User: The target is 60S ribosomal protein L27 from Magnoliopsida, with this sequence: MKFLKPNKAVIVLQGRHAGRKAVIVRSYDEGTRDRPYGHCLVAGISKYPKKVIRKDSEKKTAKKSRVKAFVKLVNYNHIMPTRYTLDVDFKDVVSGSSSSNAATELFQSRDNKVTASKQIKARFEERFKTGKNRWFFSKLRF

The starting nanobody, numbered sequentially along its chain, is: QVQLVETGGGLVQPGGSLRLSCTASGFTSDIVYMTWYRQAPGKQRELVAVILTDDGRTNYTDSVRGRFTISRDNTKNMVYLQMNSLKPEDTAVYYCNVGGSGSWGQGTQVTVSS

Backbone model:
């Protein structure tokens, strides 16, 4: 799909994160063995970081910059792509095993999913601290 | 400061119709999408409908698909929800939202009762 590529920002349409913005990490247009339909891995923020100001200490800035992330396999029918992109590299999260099984292997155990979520959280926190892509890190705007 | 005002709720019989309106103001940036949510007593807020502001694409939760229509006035920051064939399970407080923001209005009560 033209609009369903890695780094595309989307709106999640179903589940506990419905109405939340996320970014496509990896697309499986042809599906996989376990999911023989178009689907993708998306990553988003479930708890947004706080506003950081110049007078904040390094310790206070780090505390305010924390996020909680979510990662989810979603059917293409359960997301709505936007015109926006977020160029954060998530290759290490998805390609820790064979490419054909990467998303399936990620969700085979809670430990794998927790590890992936921590890696995604770290990438989002690094990007937030740069000041770039503030539209993604705010509930009030896209 | 984002401000959201929902209107148009009321009491209707099953099978009836209502049109909800939402005025959104106080934005300092582009609005990319607008949504309607609803919350029934004792339940969590749920997404009902979404509309993208750039090309007008819409989507709906399955329980309202075919019965509700989200739309907006592209000359104003207003969003509407046309609600047809209303059912008792549609009873809730309805809220509009901008870009998944944390700002909420008071909502508008919709009650469907025979």
């Amino acid at each position: 799909m033209k609009f369903l590529k890695p780094n595309k920002a989307v709106i999640v349409l179903q589940g506990r994160h419905a109405g939340r913005k996320a970014v496509i990490v990896r697309s499986y247009d042809e599906g996989t063995r376990d999911r023989p339909y178009g689907h993708c891995l998306v990553a988003g923020i479930s708890k947004y970081p706080k506003k950081v100001i110049r007078k904040d200490s390094e310790k206070k800035t780090a505390k305010k910059s924390r996020v909680k992330a979510f990662v989810k396999l979603v059917n293409y029918n359960h997301i709505m792509p936007t015109r926006y992109t977020l160029d954060v590299d998530f290759k290490d999260v998805v390609s820790g095993s064979s490419s054909s099984n990467a998303a399936t292997e990620l969700f085979q155990s809670r430990d794998n999913k927790v590890t992936a979520s921590k890696q995604i959280k770290a990438r989002f926190e690094e990007r937030f601290k740069t000041g770039k892509n503030r539209w993604f890190f705010s509930k009030l705007r896209f | 400061q984002v401000q959201l005002v929902e209107t148009g709720g009321g009491l209707v019989q099953p099978g009836g119709s209502l049109r909800l309106s939402c005025t959104a103001s106080g934005f300092t940036s582009d609005i990319v999408y607008m949504t309607w949510y609803r919350q029934a007593p004792g339940k969590q807020r749920e997404l009902v409908a979404v509309i993208l502001t750039d090309d007008g694409r819409t989507n709906y939760t399955d329980s309202v698909r075919g019965r509700f229509t989200i739309s907006r006035d592209n000359t104003k920051n207003m969003v509407y929800l046309q609600m047809n064939s209303l059912k008792p399970e549609d009873t809730a407080v309805y809220y509009c939202n901008v870009g998944g923001s944390g700002s909420w209005g008071q909502g508008t009560q919709v009650t469907v009762s025979s």

Model: All the structures and binding outcomes here come from computation, and none has been measured.

User: What does Y33→F + G99→N do to the nanobody?

Model: The pair is predicted to be tolerated, with no real change, so the starting design remains the reference. There, Y33 in CDR1 rests against target I11 and hydrogen-bonds to the backbone of target G19, while G99 in CDR3 only grazes target K139. Phenylalanine keeps the ring without its hydroxyl, and asparagine adds a polar side chain. The variant's placement is too uncertain to show what either does.

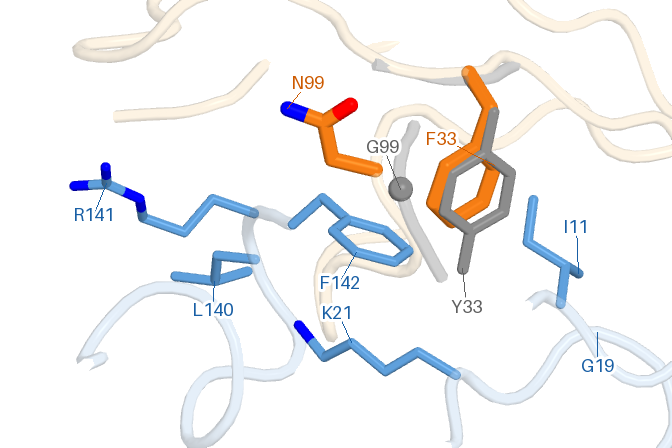
Y33→F + G99→N laid onto the reference pose near target I11, G19, K21 and F142, with old side chains gray, new ones orange and target residues blue. Each close-up shows one of several predicted models, with close polar atoms joined by dashes; the text goes by what most predictions agree on, which may be fewer bonds.

User: And N59→F + S103→H?

Model: This is a poorer predicted binder. In the reference, N59 in CDR2 lies against target L13 and M80, and S103 in CDR3 brushes target L140. An aromatic ring might seem to suit those hydrophobic neighbours, but both replacements add bulk. With no reliable pose for the variant, crowding is only a guess.

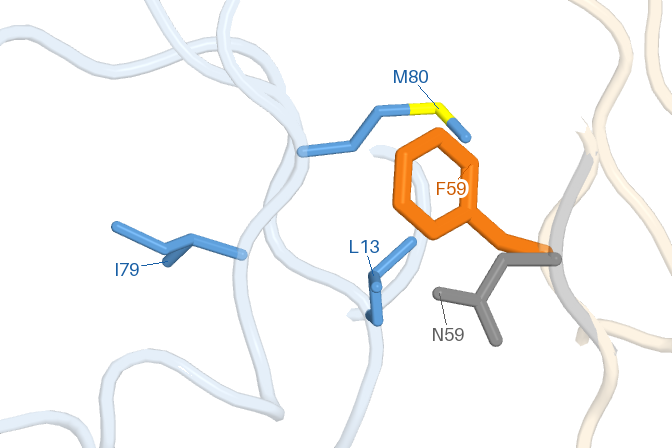
N59→F laid onto the reference pose beside target L13, I79 and M80.

User: How does D54→Y + V98→T fare?

Model: It scores below the reference. D54 in CDR2 has a glancing contact with target R83, as V98 in CDR3 does with target K139. The edits remove a negative charge near an arginine and make a hydrophobic position polar. Either could matter, but no dependable pose emerges to distinguish them.

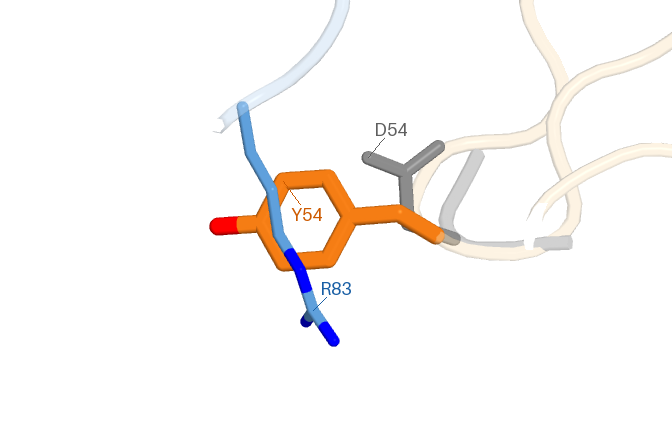
D54→Y beside target R83.

User: What about Y33→V + N59→M?

Model: The modelled interface deteriorates. Valine lacks both the ring that meets target I11 and the hydroxyl that can reach target G19. Methionine puts a longer, nonpolar chain by target L13 and M80. The new contacts are uncertain, though neither hydrophobic replacement for N59 has come with a gain.

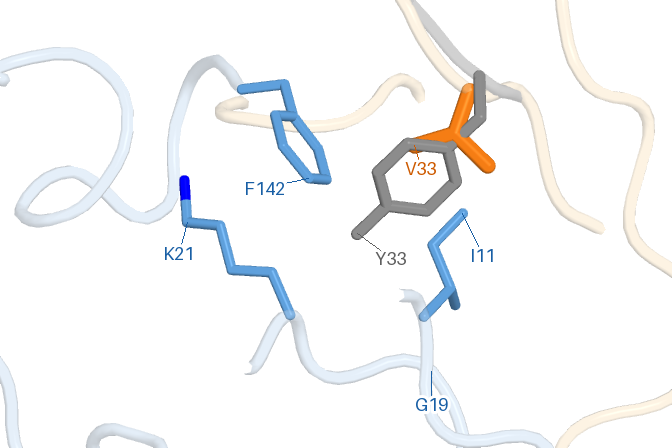
Y33→V laid onto the reference pose near target I11, G19, K21 and F142.

User: What happens with Y33→F + G100→D?

Model: The modelled interface improves greatly, and this variant becomes the reference. F33 gives up the hydrogen bond to target G19, but keeps the contact with target I11 and adds one with target F142. In CDR3, G100 only skimmed target G19, whereas D100 hydrogen-bonds to target Y48 and sits against Y48 and K139.

An acidic side chain plausibly suits this patch, where a tyrosine lies among basic residues. Since Y33→F also appeared in a neutral variant, D100 is the likelier source of the gain, although the edits are not separated.

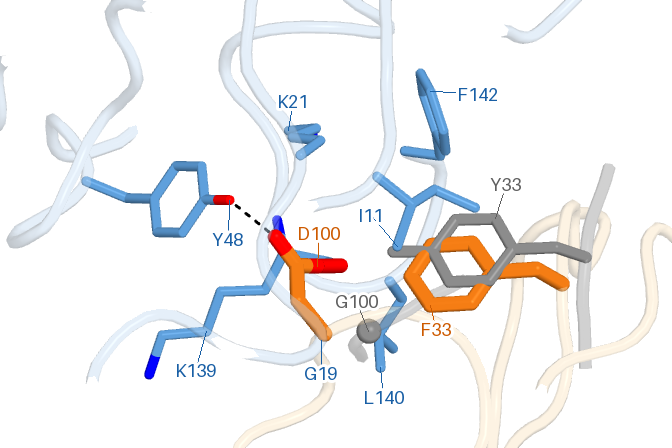
Y33→F + G100→D among target I11, G19, K21, Y48, K139 and F142.

User: From there, what does F33→I + R57→T do?

Model: It is predicted to diminish binding sharply. In the reference, F33 lies against target I11 and F142, and R57 in CDR2 hydrogen-bonds to the backbone of target P81. Isoleucine lacks the flat aromatic face, and threonine has far less reach than arginine. Both interactions may suffer, but the variant cannot be placed with confidence.

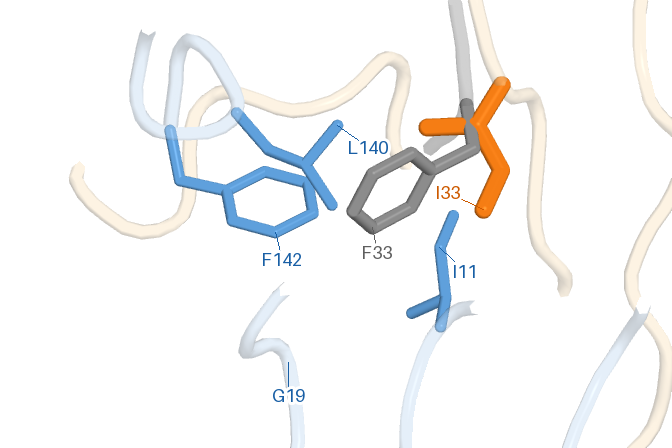
F33→I near target I11, G19, L140 and F142.

User: And V32→L + D55→L?

Model: That gives a much poorer predicted binder, with a shifted pose. V32 in CDR1 nestles against target Y84 and F142. L32 keeps F142 but trades Y84 for target R141, so the longer side chain may fit less well. Position 55 in CDR2 makes no lasting target contact with either residue, so contacts cannot reveal its share of the loss.

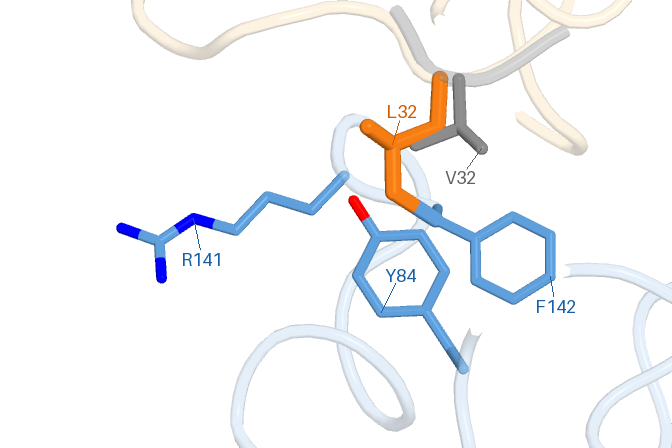
V32→L near target Y84, R141 and F142.

User: How about I31→E + R57→M?

Model: The variant scores below the reference. In CDR1, a faint contact from I31 to target L140 becomes an equally faint one from E31 to target F142. M57 spreads across target M80, T82, R83 and Y84, but cannot make arginine's hydrogen bond to P81.

The pose also shifts. Binder V32 gains target G19 and R141, and F33 swaps target I11 for L13. Binder L47 loses target A18, and N59 loses target L13. The added packing apparently fails to make up for the interactions lost.

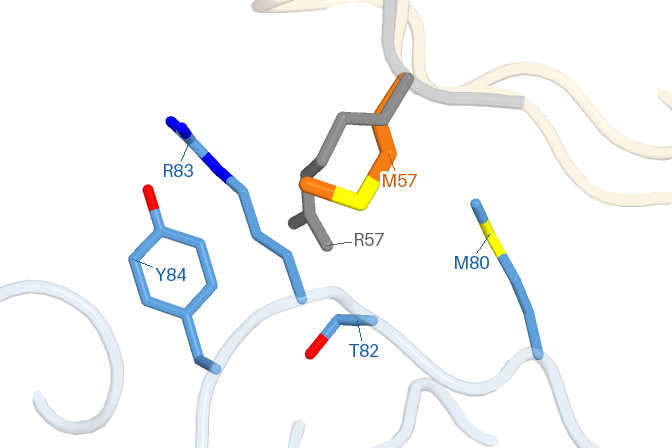
R57→M by target M80, T82, R83 and Y84, with the old binder laid onto the new pose.

User: What comes of D30→L + T58→I?

Model: The pair is predicted to be severely damaging, and the nanobody adopts a different pose. D30 in CDR1 only brushes target L140 and R141, while L30 settles against target F142. Position 58 in CDR2 grazes target M80 both before and after. These local contacts do not explain the loss, but they show that a new hydrophobic contact need not mean a better overall fit.

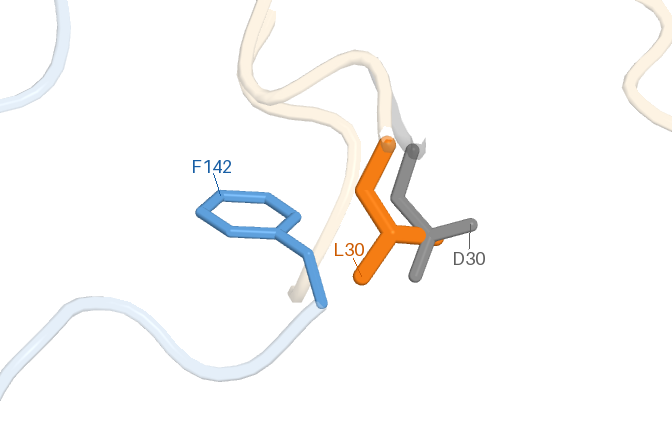
D30→L beside target F142, with the old binder laid onto the new pose.

User: What is the effect of D100→G + S101→Q?

Model: The modelled interface deteriorates badly, leaving no trustworthy pose. Glycine removes the side chain that meets target Y48 and K139, and with it the negative charge. That fits an important role for D100. However, the neighbouring S101, which lightly touches target K139 and L140, changes too and may contribute.

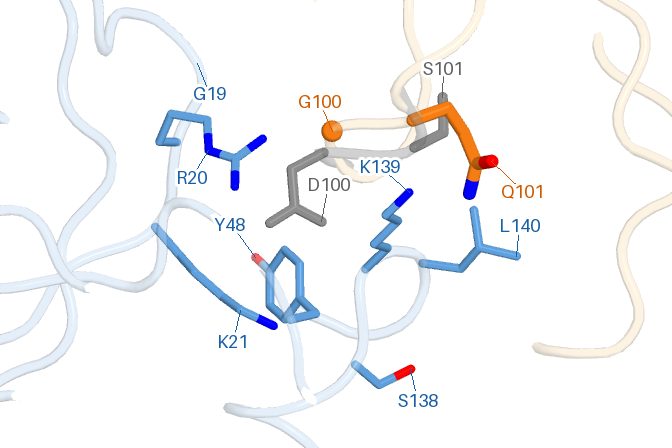
D100→G + S101→Q laid onto the reference pose near target R20, K21, Y48, K139 and L140.

User: And F33→Y + D100→T?

Model: It scores far below the reference, again with an uncertain pose. Position 33 regains its original tyrosine, keeping a ring for target I11. Threonine at 100 can still hydrogen-bond, but it is branched and uncharged. It may be an inadequate substitute for aspartate beside target Y48 and K139.

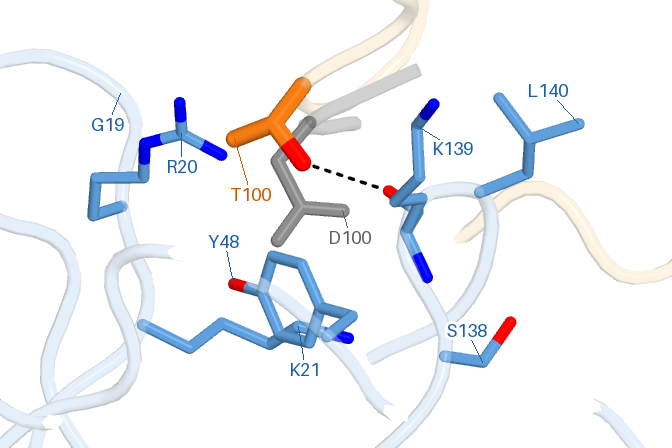
D100→T near target R20, K21, Y48 and K139.

User: What does D30→Q + S101→G give?

Model: A far poorer predicted binder. In the reference, both residues have only marginal contacts, D30 with target L140 and R141, and S101 with target K139 and L140. Losing an acid near this basic tail, or loosening CDR3 with glycine, could be costly. No reliable pose is available to support either idea.

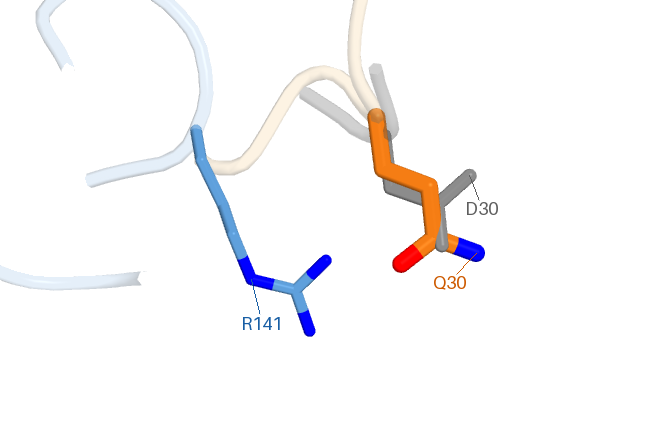
D30→Q laid onto the reference pose beside target R141.

User: How does F33→Y + T58→S compare?

Model: It scores level with the reference, which stays unchanged. Y33 keeps the contacts with target I11 and F142 and restores the hydrogen bond to the backbone of target G19. Binder L47 also picks up G19, while S58 skims target M80 just as T58 does.

Either aromatic residue therefore seems acceptable at 33. That points to D100→T as the likelier cause of the drop with F33→Y + D100→T.

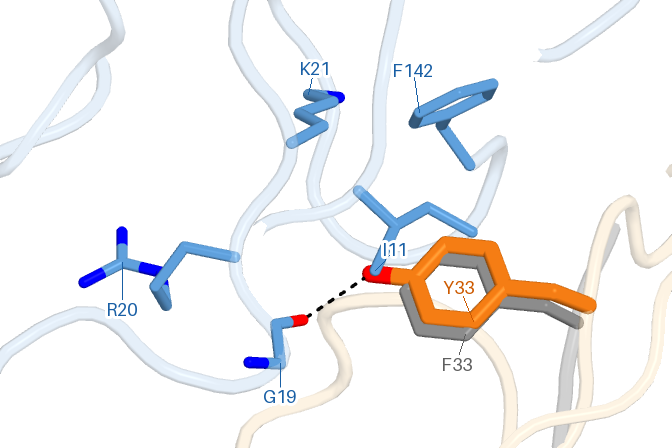
F33→Y near target I11, G19, R20, K21 and F142.

User: What about S29→D + S101→G?

Model: These edits are predicted to diminish binding greatly. S29 in CDR1 loses its light touch on target L140 and R141, and position 101 no longer reaches target K139 or L140. A new hydrogen bond from binder T61 to target Q14 does not rescue the design.

Such small contact changes explain little. Every variant replacing S101 has fared much worse, so serine may help shape the loop beside D100, though each also carried another edit.

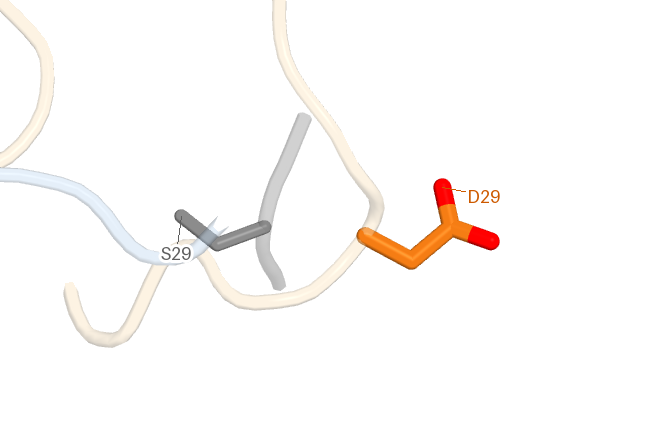
S29→D with the old binder laid onto the new pose, and no target residue close enough to draw.

User: And S29→P + G99→N?

Model: The pair is predicted to be advantageous and becomes the reference. P29 has no persistent target contact, whereas S29 brushed target L140 and R141. G99 only grazed target G19, but N99 hydrogen-bonds through its backbone to target K21 and rests against target W135. The pose shifts, bringing binder V32 onto W135 and F33 onto both K21 and W135.

Proline may stiffen CDR1, and replacing glycine may steady CDR3. G99→N was part of a neutral pair earlier, so any benefit from it may depend on D100 or P29.

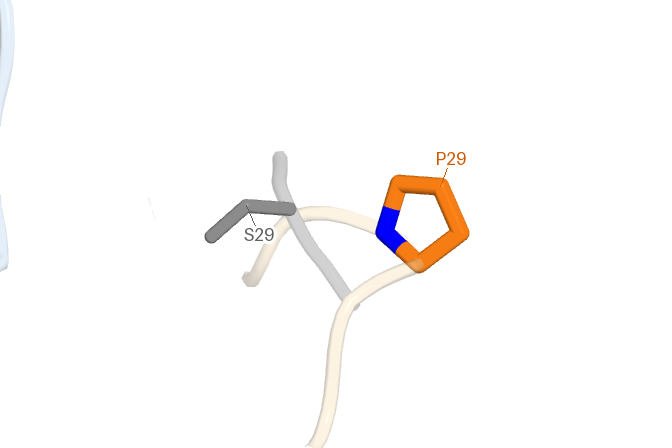
S29→P with the old binder laid onto the new pose, and no target residue close enough to draw.

User: Which design is best overall?

Model: The one carrying S29→P + Y33→F + G99→N + G100→D. It is a far better predicted binder than the start, and its interface is modelled with confidence.

Its sequence is: QVQLVETGGGLVQPGGSLRLSCTASGFTPDIVFMTWYRQAPGKQRELVAVILTDDGRTNYTDSVRGRFTISRDNTKNMVYLQMNSLKPEDTAVYYCNVNDSGSWGQGTQVTVSS

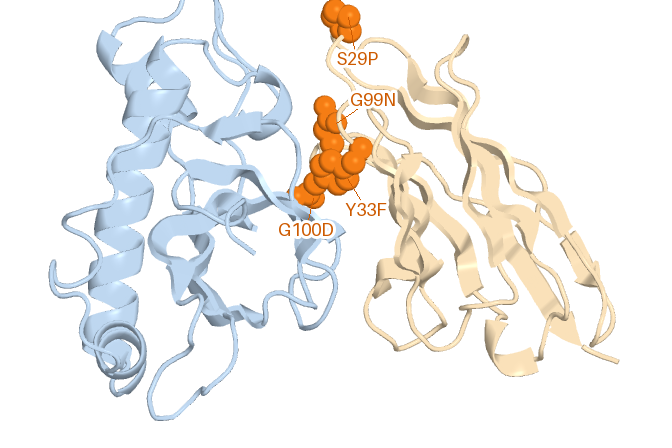
The whole final complex, with the target pale blue, the binder pale orange and side chains that differ from the start as orange spheres.

User: What does this target want from a binder?

Model: The predictions most clearly favor aspartate at binder position 100. In the final model it forms a salt bridge with target R20 and hydrogen-bonds to target K21 and Y48. Beside it, N99 adds a backbone hydrogen bond to K21 and contact with target W135.

In CDR1, they favor an aromatic residue at 33, where the final phenylalanine meets target I11, K21 and W135. A compact valine at 32 fits against target T82, Y84 and W135.

The rest of the modelled interface is inherited from the starting sequence. Binder R57 hydrogen-bonds to the backbone of target P81, D54 lies against target R83, and N59 against target L13. Binder Y37 hydrogen-bonds to the backbone of target G19, L47 covers target L13, A18 and G19, and V50 and L52 cover target M80. Those last four binder positions were never varied.

The predictions argue against replacing D100, S101, R57 or D30, losing the ring at 33, or putting larger hydrophobic residues at 32, 54 or 59. Because every edit came in a pair, each of these preferences remains an inference.